The target was a transglutaminase from Sphingomonas, possibly a single domain of it.

Target sequence: MRRSILAVGAMAAATLFASGSGTAQRPTLKSDQALRDGGVSMPPGGWIDYCARTASDPACRPMRKPDPRPGDVVPLDDARWAEVKRIHAELAKIEQTDETRMDDRWTVARTSGDCEDIALAGREKLLAAGFPRRAVRLATALTEDGDRHVVVTLDGIRAEKLDTFVLDNRSARVTSWRTLENGGYRFLTRQAPSGPYWVSLKGPDGKRLS

Starting minibinder sequence: MNVTVYILETLILMAQDDLQEAEEEAAEGPSEKLELKIKTLKKKIKTLKKELKEAEKQHAKEEAAAQ

Modelled complex:
């Protein structure tokens, strides 16, 4: 689609970043409710397996040490927000299998898969739509029932509020991470903004979440 | 990605984070418990770095043999 690439990315980015093209920075806002990164943590075993099979993914390439820069934040105007909602709706069409396998292989879901596979599909779709890689991160959580779960998160500014939005196959809507925690989720770890490392999580007050 | 190297690198980074936290805590209030923790973490990091060097050598041998 020629219009989606040229009209959305070029005009909005050129207008807002005429002097600083292509770089998304973390602005200072009155309301910053996004997840923050803690120290390096052990990645999920399925992520290790995925990277062993998928060397072409930049997030699987070796790094000597983690990049200390914070992740990117996306301005989510109405057009970009509509894209996020459309992608989430596409994920809802993927049949979730009921397998809760501990040796589960993480593969990008096409028509069916478990939560990890659907989260990988959400990440793939967001990246293909031009969202910055450093803003699109897989996250692990415990559900309200204590089950291990994987989602994809997007750090963004919506209505002048910086937040971490969650595309979750268990949710009818794209919500804030805080909405899910208020409902009983406990977020555990997230991909680092770049490279193969994963990090523990902190709330906006800098306090460890787990 | 070589899995063994990746795991060892991750373990080293985690232990270095723990060491930094312990050293900051000890700077505010030294104790025999914290001194032992710091000594133990330094030894752990040294051992992990040695294991990492061995894993890197093995990986390089495997890459050379595959060519």
């Amino acid at each position: 689609m020629r219009r989606s690439i040229l009209a959305v990315g070029a005009m909005a980015a050129a207008t807002l970043f005429a002097s600083g093209s292509g770089t998304a920075q973390r602005p200072t806002l009155k309301s910053d409710q996004a997840l923050r990164d803690g120290g390096v943590s052990m990645p999920p075993g399925g992520w290790i397996d995925y990277c062993a099979r998928t060397a072409s993914d930049p997030a699987c390439r070796p790094m000597r040490k983690p990049d200390p820069r914070p992740g990117d934040v996306v301005p989510l105007d109405d057009a970009r927000w509509a894209e996020v909602k459309r992608i989430h709706a596409e994920l809802a069409k993927i049949e979730q299998t009921d397998e809760t396998r501990m040796d589960d292989r993480w593969t990008v879901a096409r028509t069916s898969g478990d939560c990890e596979d659907i989260a990988l599909a959400g990440r793939e779709k967001l990246l293909a739509a031009g969202f910055p890689r450093r803003a699109v991160r897989l996250a692990t959580a415990l559900t309200e029932d204590g089950d291990r779960h994987v989602v994809v998160t997007l750090d963004g500014i919506r209505a002048e509020k910086l937040d971490t939005f969650v595309l979750d196959n268990r949710s009818a809507r794209v919500t804030s991470w805080r909405t899910l925690e208020n409902g009983g989720y406990r977020f555990l770890t997230r991909q680092a903004p770049s490279g193969p490392y994963w990090v523990s999580l902190k709330g906006p007050d800098g306090k460890r979440l787990s | 990605m070589n899995v063994t190297v990746y795991i060892l690198e991750t373990l080293i980074l985690m232990a270095q984070d723990d060491l930094q936290e312990a050293e900051e805590e000890a700077a505010e209030g030294p104790s025999e418990k914290l001194e032992l923790k710091i000594k133990t973490l330094k030894k752990k990091i040294k051992t992990l770095k040695k294991e990492l060097k061995e894993a890197e050598k093995q990986h390089a041998k495997e890459e050379a043999a595959a060519q």

All structures and outcomes here came from comparing computed predictions, and none was measured.

The first candidate carried M1Q, and the modelled interface was essentially unchanged from the reference, at this point the starting design. The binder's Met1, in a loop ahead of its first helix, had rested against the target's Cys51 and Cys60. Gln1 only grazed these two, along with Ala52, Ala55 and Pro62, while the binder's Tyr6 gained a hydrogen bond to the target's Trp47. Looser contact from a polar side chain seemed tolerable at this end of the chain, but the replacement was not kept.

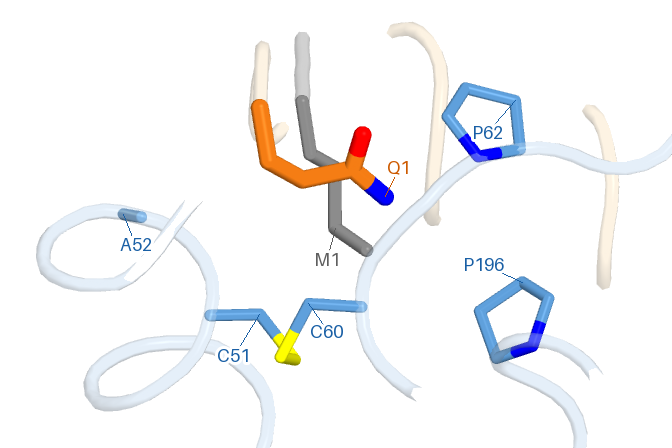
M1Q near the target's Cys51, Ala52, Cys60 and Pro62, with the old side chain in gray, the new one in orange and target residues in blue. Throughout, dashed lines are the polar contacts of just the one model drawn; the text goes by what most predictions agree on, which may be fewer bonds.

With I7A, the binder was less likely to bind, by the model. Ile7, in the first helix, had made only glancing contact with the target's Ile48, yet the alanine variant could not be placed reliably on the target. The branched hydrocarbon side chain may have sheltered the neighbouring contacts more than its light touch suggested.

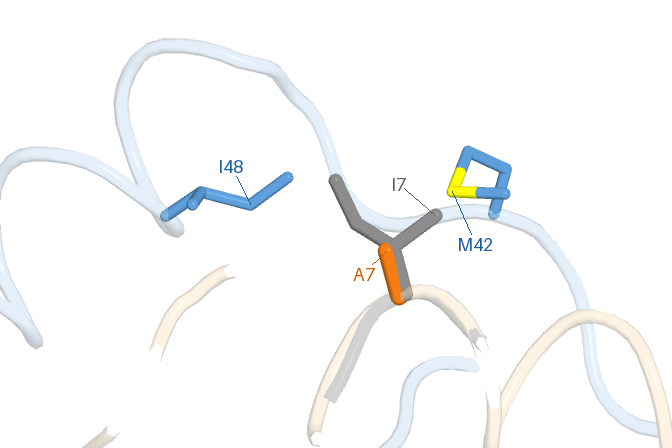
I7A beside the target's Met42 and Ile48.

T10W made the modelled interface deteriorate sharply. The binder's Thr10, about a helical turn further along, had sat against the target's Met42, and with tryptophan there the model found no dependable binding arrangement. A bulky double ring probably did not fit the space that the small threonine occupied.

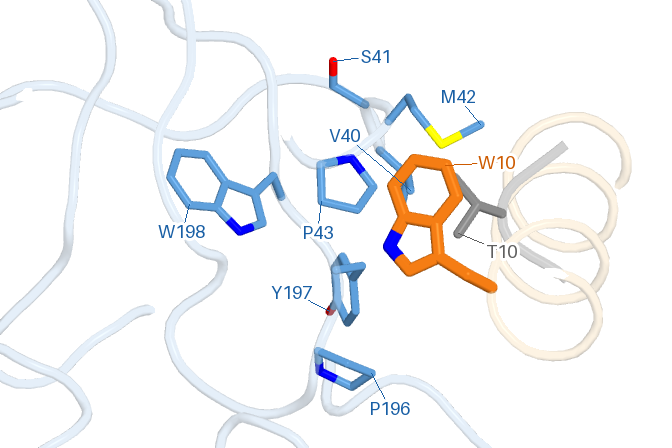
T10W among the target's Val40, Met42, Pro43 and Tyr197.

The modelled interface deteriorated with Y6T. Tyr6, in the binder's first helix, had laid its ring against the target's Pro43, Ile48 and Pro196 and formed a hydrogen bond to the Pro196 backbone. The threonine variant's placement was uncertain. Aromatic rings pair well with the nonpolar faces of prolines, and a short polar side chain presumably could not span this patch.

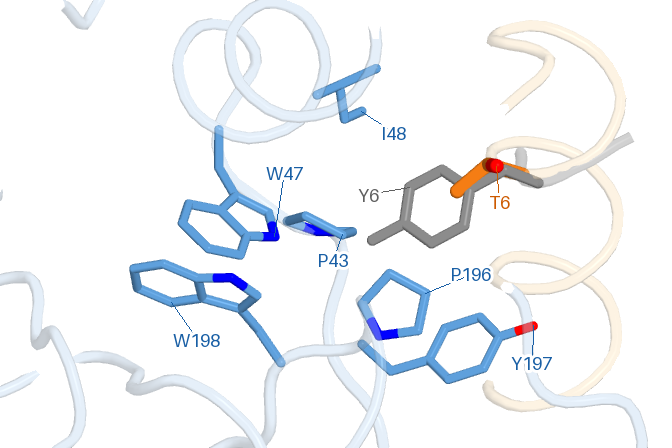
Y6T with the target's Pro43, Trp47, Ile48 and Pro196.

A27K left the predicted likelihood of binding about level. Neither alanine nor lysine at this position in the binder's first helix stayed in contact with the target, so the added charge had no evident partner. A hydrogen bond appeared elsewhere, between the binder's Glu9 and the target's Tyr197, without a net benefit. The starting design remained the reference.

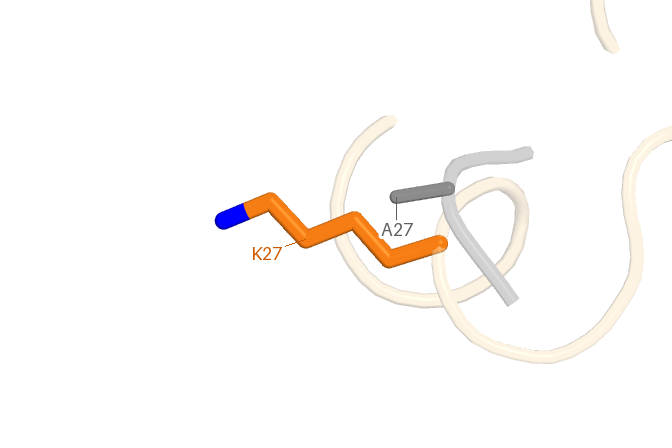
A27K, with no target residue near enough to be drawn.

With E9R, the modelled interface improved greatly. Glu9, in the binder's first helix, had only brushed the target's Met63 and Tyr197, whereas Arg9 lay against the target's Arg64 and Tyr197. This brought two positive charges close together, which charge alone would argue against. Arginine, however, has a long aliphatic stem and a flat guanidinium group that can stack on aromatic rings and even on other arginines, and the closer fit may have outweighed the repulsion. This candidate became the reference.

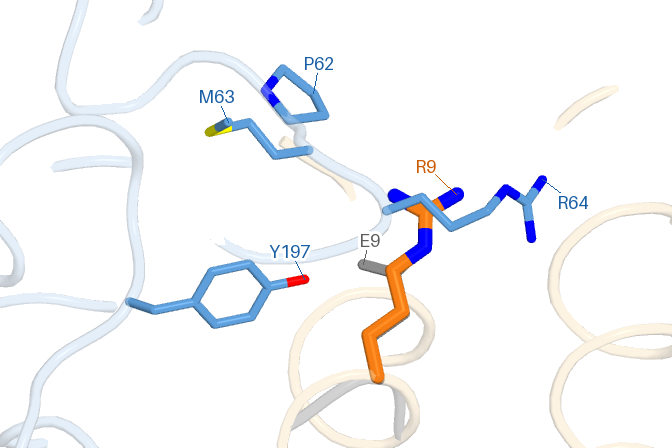
E9R next to the target's Met63, Arg64 and Tyr197.

I7A was tried again, now alongside Arg9, and the candidate was far less likely to bind, by the model. In this reference the binder's Ile7 was properly seated against the target's Ile48, and shortening it again left the complex without a trustworthy arrangement. The larger penalty was consistent with the loss of a more developed hydrophobic contact.

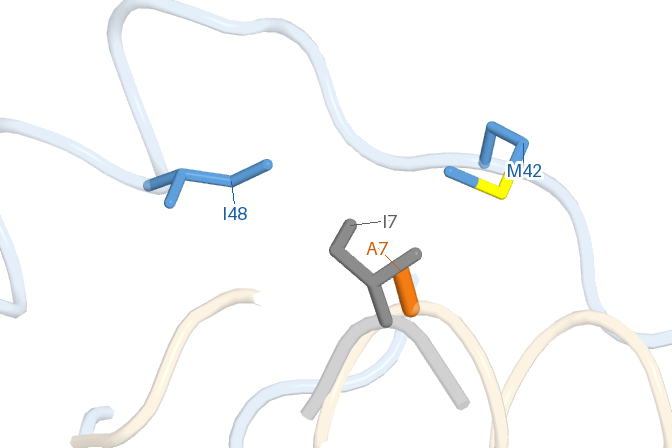
I7A in the Arg9 background, by the target's Met42 and Ile48.

Y6V caused a large deterioration of the modelled interface. The binder's Tyr6 by then touched the target's Tyr197 as well as Pro43, Ile48 and Pro196, and still had its hydrogen bond to the Pro196 backbone. With valine, the model could not settle on a position for the binder. Valine is shaped like threonine but is nonpolar, so the two results suggested that hydrophobicity could not make up for the ring's reach and flat surface.

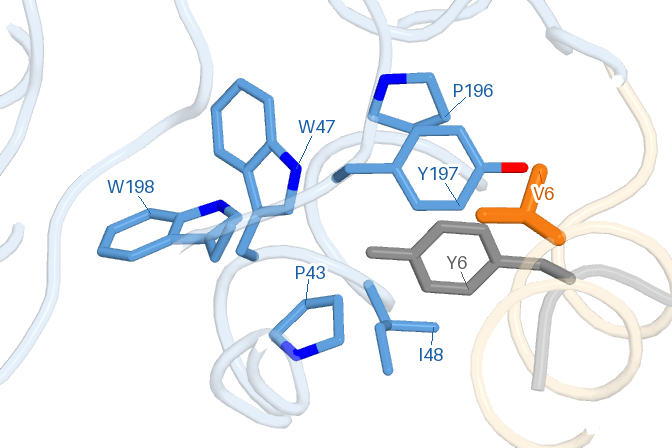
Y6V facing the target's Pro43, Ile48, Pro196 and Tyr197.

The modelled interface held steady with M1V. The binder's Met1 had contacted the target's Cys51 and Cys60, while the shorter Val1 met Cys51 and Ala52. As with glutamine, the binder's Tyr6 picked up a hydrogen bond to the target's Trp47. The site apparently accepted side chains of quite different shapes, and methionine was retained.

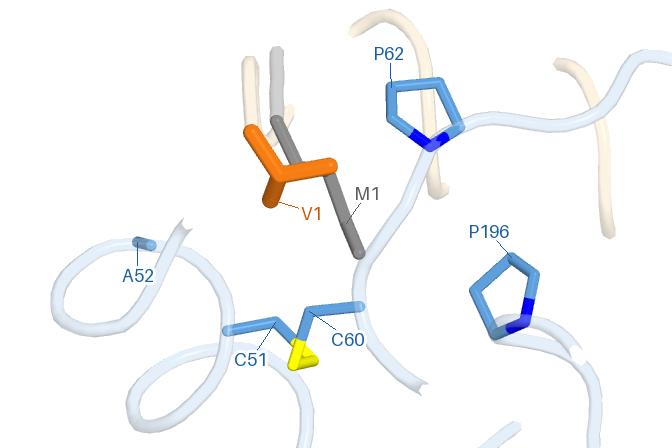
M1V near the target's Cys51, Ala52 and Cys60.

L13S made the binder much less likely to bind, by the model. Leu13, midway along its first helix, had nestled among the target's Val40, Pro66 and Tyr197, and the serine variant had no reliably predicted placement. A small hydroxyl-bearing side chain would leave that largely nonpolar space unfilled, which probably removed an anchor.

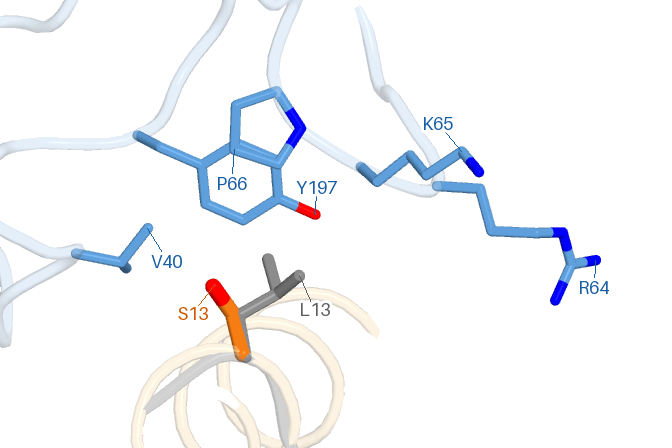
L13S, with the variant laid onto the earlier design's pose, among the target's Val40, Pro66 and Tyr197.

The next candidate carried Y6F, and the modelled interface improved. The binder's Phe6 kept the ring contacts with the target's Pro43, Ile48, Pro196 and Tyr197 but, lacking a hydroxyl, gave up the hydrogen bond to the Pro196 backbone. The binder's Met1 also lost contact with the target's Cys60, and its Arg9 with the target's Tyr197. These losses did not explain the gain, though the hydrogen bond may not have repaid the cost of taking a polar group out of water. Together with threonine and valine, the result pointed to the ring as the important part. The reference now carried E9R+Y6F.

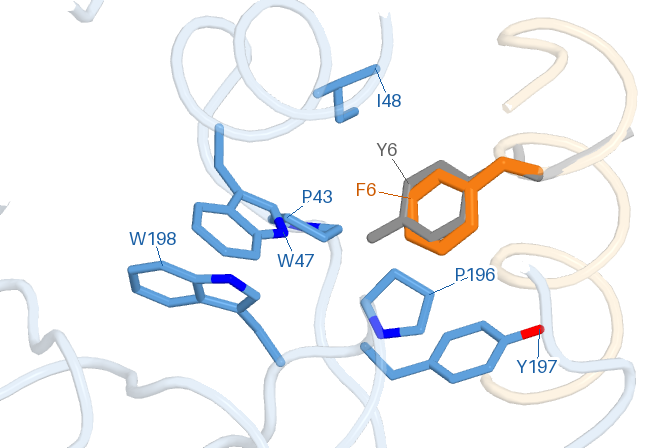
Y6F with the target's Pro43, Ile48, Pro196 and Tyr197.

L8P lowered the modelled likelihood of binding. Neither leucine nor proline at this binder position made lasting contact with the target, and the binder's Arg9 even gained a hydrogen bond to the backbone of the target's Met63. The cause more plausibly lay within the binder. Proline cannot donate a helical backbone hydrogen bond, and here it may have strained the helix that presented Phe6, Ile7 and Arg9.

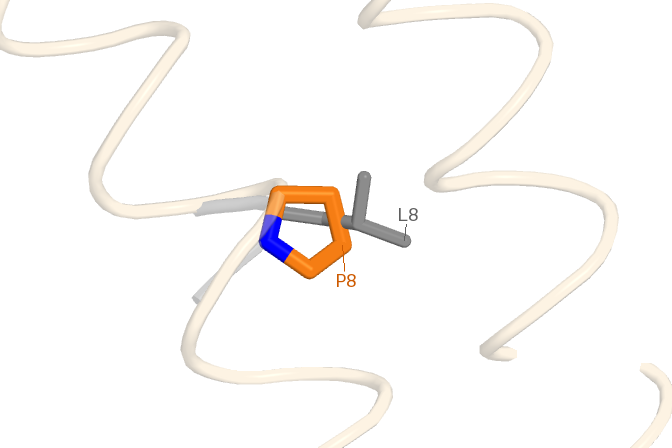
L8P, with no target residue close enough to show.

E54A made no appreciable difference to the modelled interface. The position lay in the binder's second helix and did not engage the target with either side chain. Alanine suits a helix, and the lost negative charge seemed dispensable. The reference stayed as it was.

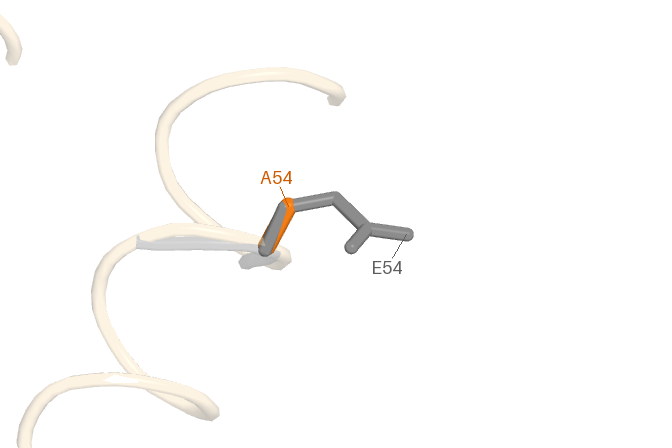
E54A, with no target residue within drawing range.

By the model, the T40S candidate was about as likely to bind as the reference. The binder's Thr40, also in the second helix, had no persistent contact with the target, nor did the serine that lacked its methyl group. The binder's Leu13 gained a contact with the target's Lys65, to no overall effect, and the replacement was not carried forward.

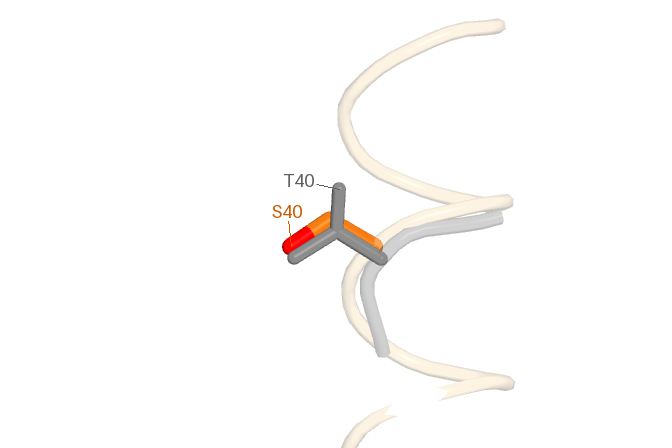
T40S, with no target residue nearby to draw.

With M1G, the modelled interface deteriorated. In this reference the binder's Met1 leaned on the target's Cys51 and Pro196, whereas Gly1 kept no regular contact at all. Glutamine and valine had been tolerated in earlier backgrounds, so the position seemed to need some side chain more than a particular one. Glycine may also have made the terminus more flexible.

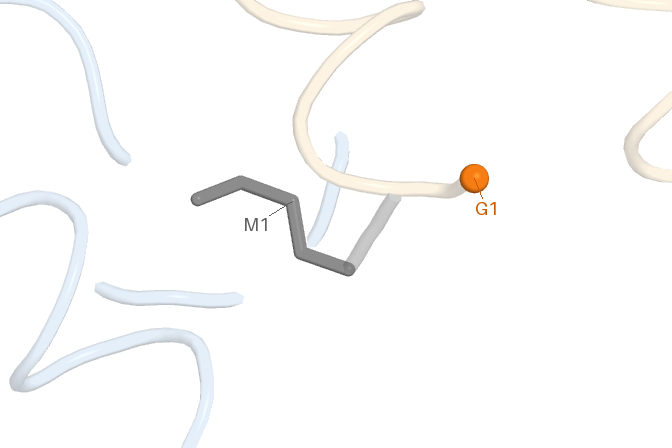
M1G, with the old binder laid onto the new pose and no target residue close enough to be drawn.

L13S, repeated with Phe6 in place, again brought a steep deterioration of the modelled interface. The binder's Leu13 had still been lodged against the target's Val40, Pro66 and Tyr197, and with serine the binder's position was once more in doubt. The improvement at position 6 evidently could not compensate for emptying this second hydrophobic site.

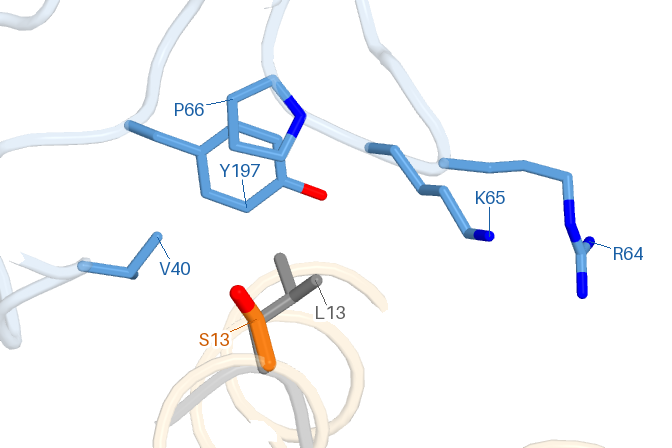
L13S in the Phe6 background, laid onto the earlier design's pose, by the target's Val40, Pro66 and Tyr197.

R9M left the binder less likely to bind, by the model. The binder's Met9 kept the contact with the target's Arg64, added one with Tyr197 and removed the pairing of like charges, so the contacts alone did not account for the decline. Since arginine outperformed both acidic glutamate and neutral methionine, its guanidinium group or positive charge probably contributed something beyond a long side chain. Arg9 was kept.

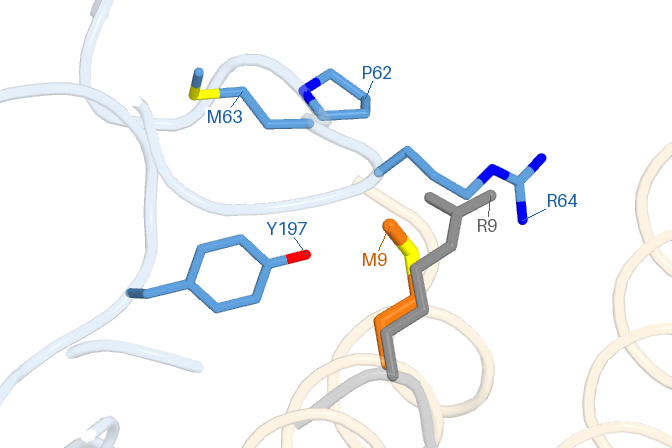
R9M next to the target's Met63, Arg64 and Tyr197.

The best design overall carried E9R+Y6F. Its interface was predicted with confidence, and by the model it was far more likely to bind than the starting design.

Final sequence: MNVTVFILRTLILMAQDDLQEAEEEAAEGPSEKLELKIKTLKKKIKTLKKELKEAEKQHAKEEAAAQ

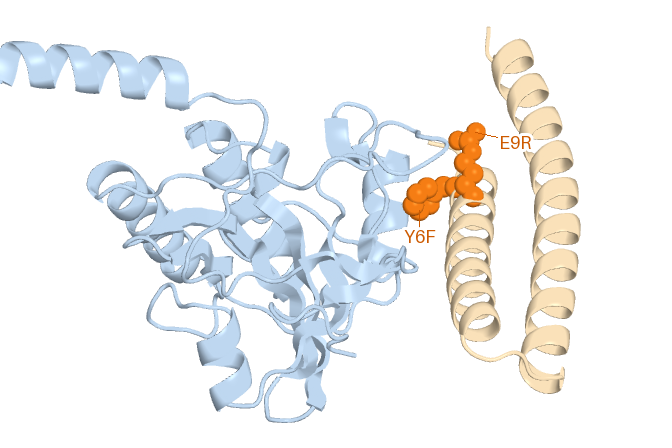
The whole final complex, with the target in pale blue, the binder in pale orange and the side chains changed by E9R+Y6F as orange spheres.

For this target, the predictions favored an intact first helix presenting a mostly nonpolar face. They called for an aromatic ring at binder position 6, phenylalanine ahead of tyrosine, against the target's Pro43, Ile48, Pro196 and Tyr197. They also favored substantial aliphatic side chains at position 7, near the target's Ile48, and at position 13, among its Val40, Pro66 and Tyr197. Arginine was preferred at position 9 despite the target's neighbouring Arg64, compact threonine suited position 10 against the target's Met42, and position 1 benefited from having a side chain near the target's Cys51.

Other contacts in the final model went untested by replacement. The binder's Val3 met the target's Ile48, its Leu11 and Met14 covered the target's Met42, with Met14 extending to Val40 and Ser41, and its Asp17 hydrogen-bonded to the Val40 backbone. The binder's Glu21 and Glu56 formed salt bridges with the target's Arg208 and Arg64, respectively.

The replacements tried at binder positions 27, 40 and 54 mattered little. The predictions argued against small side chains at 6, 7 and 13, tryptophan at 10, glycine at 1, and proline within the binding helix, even at a position that did not touch the target.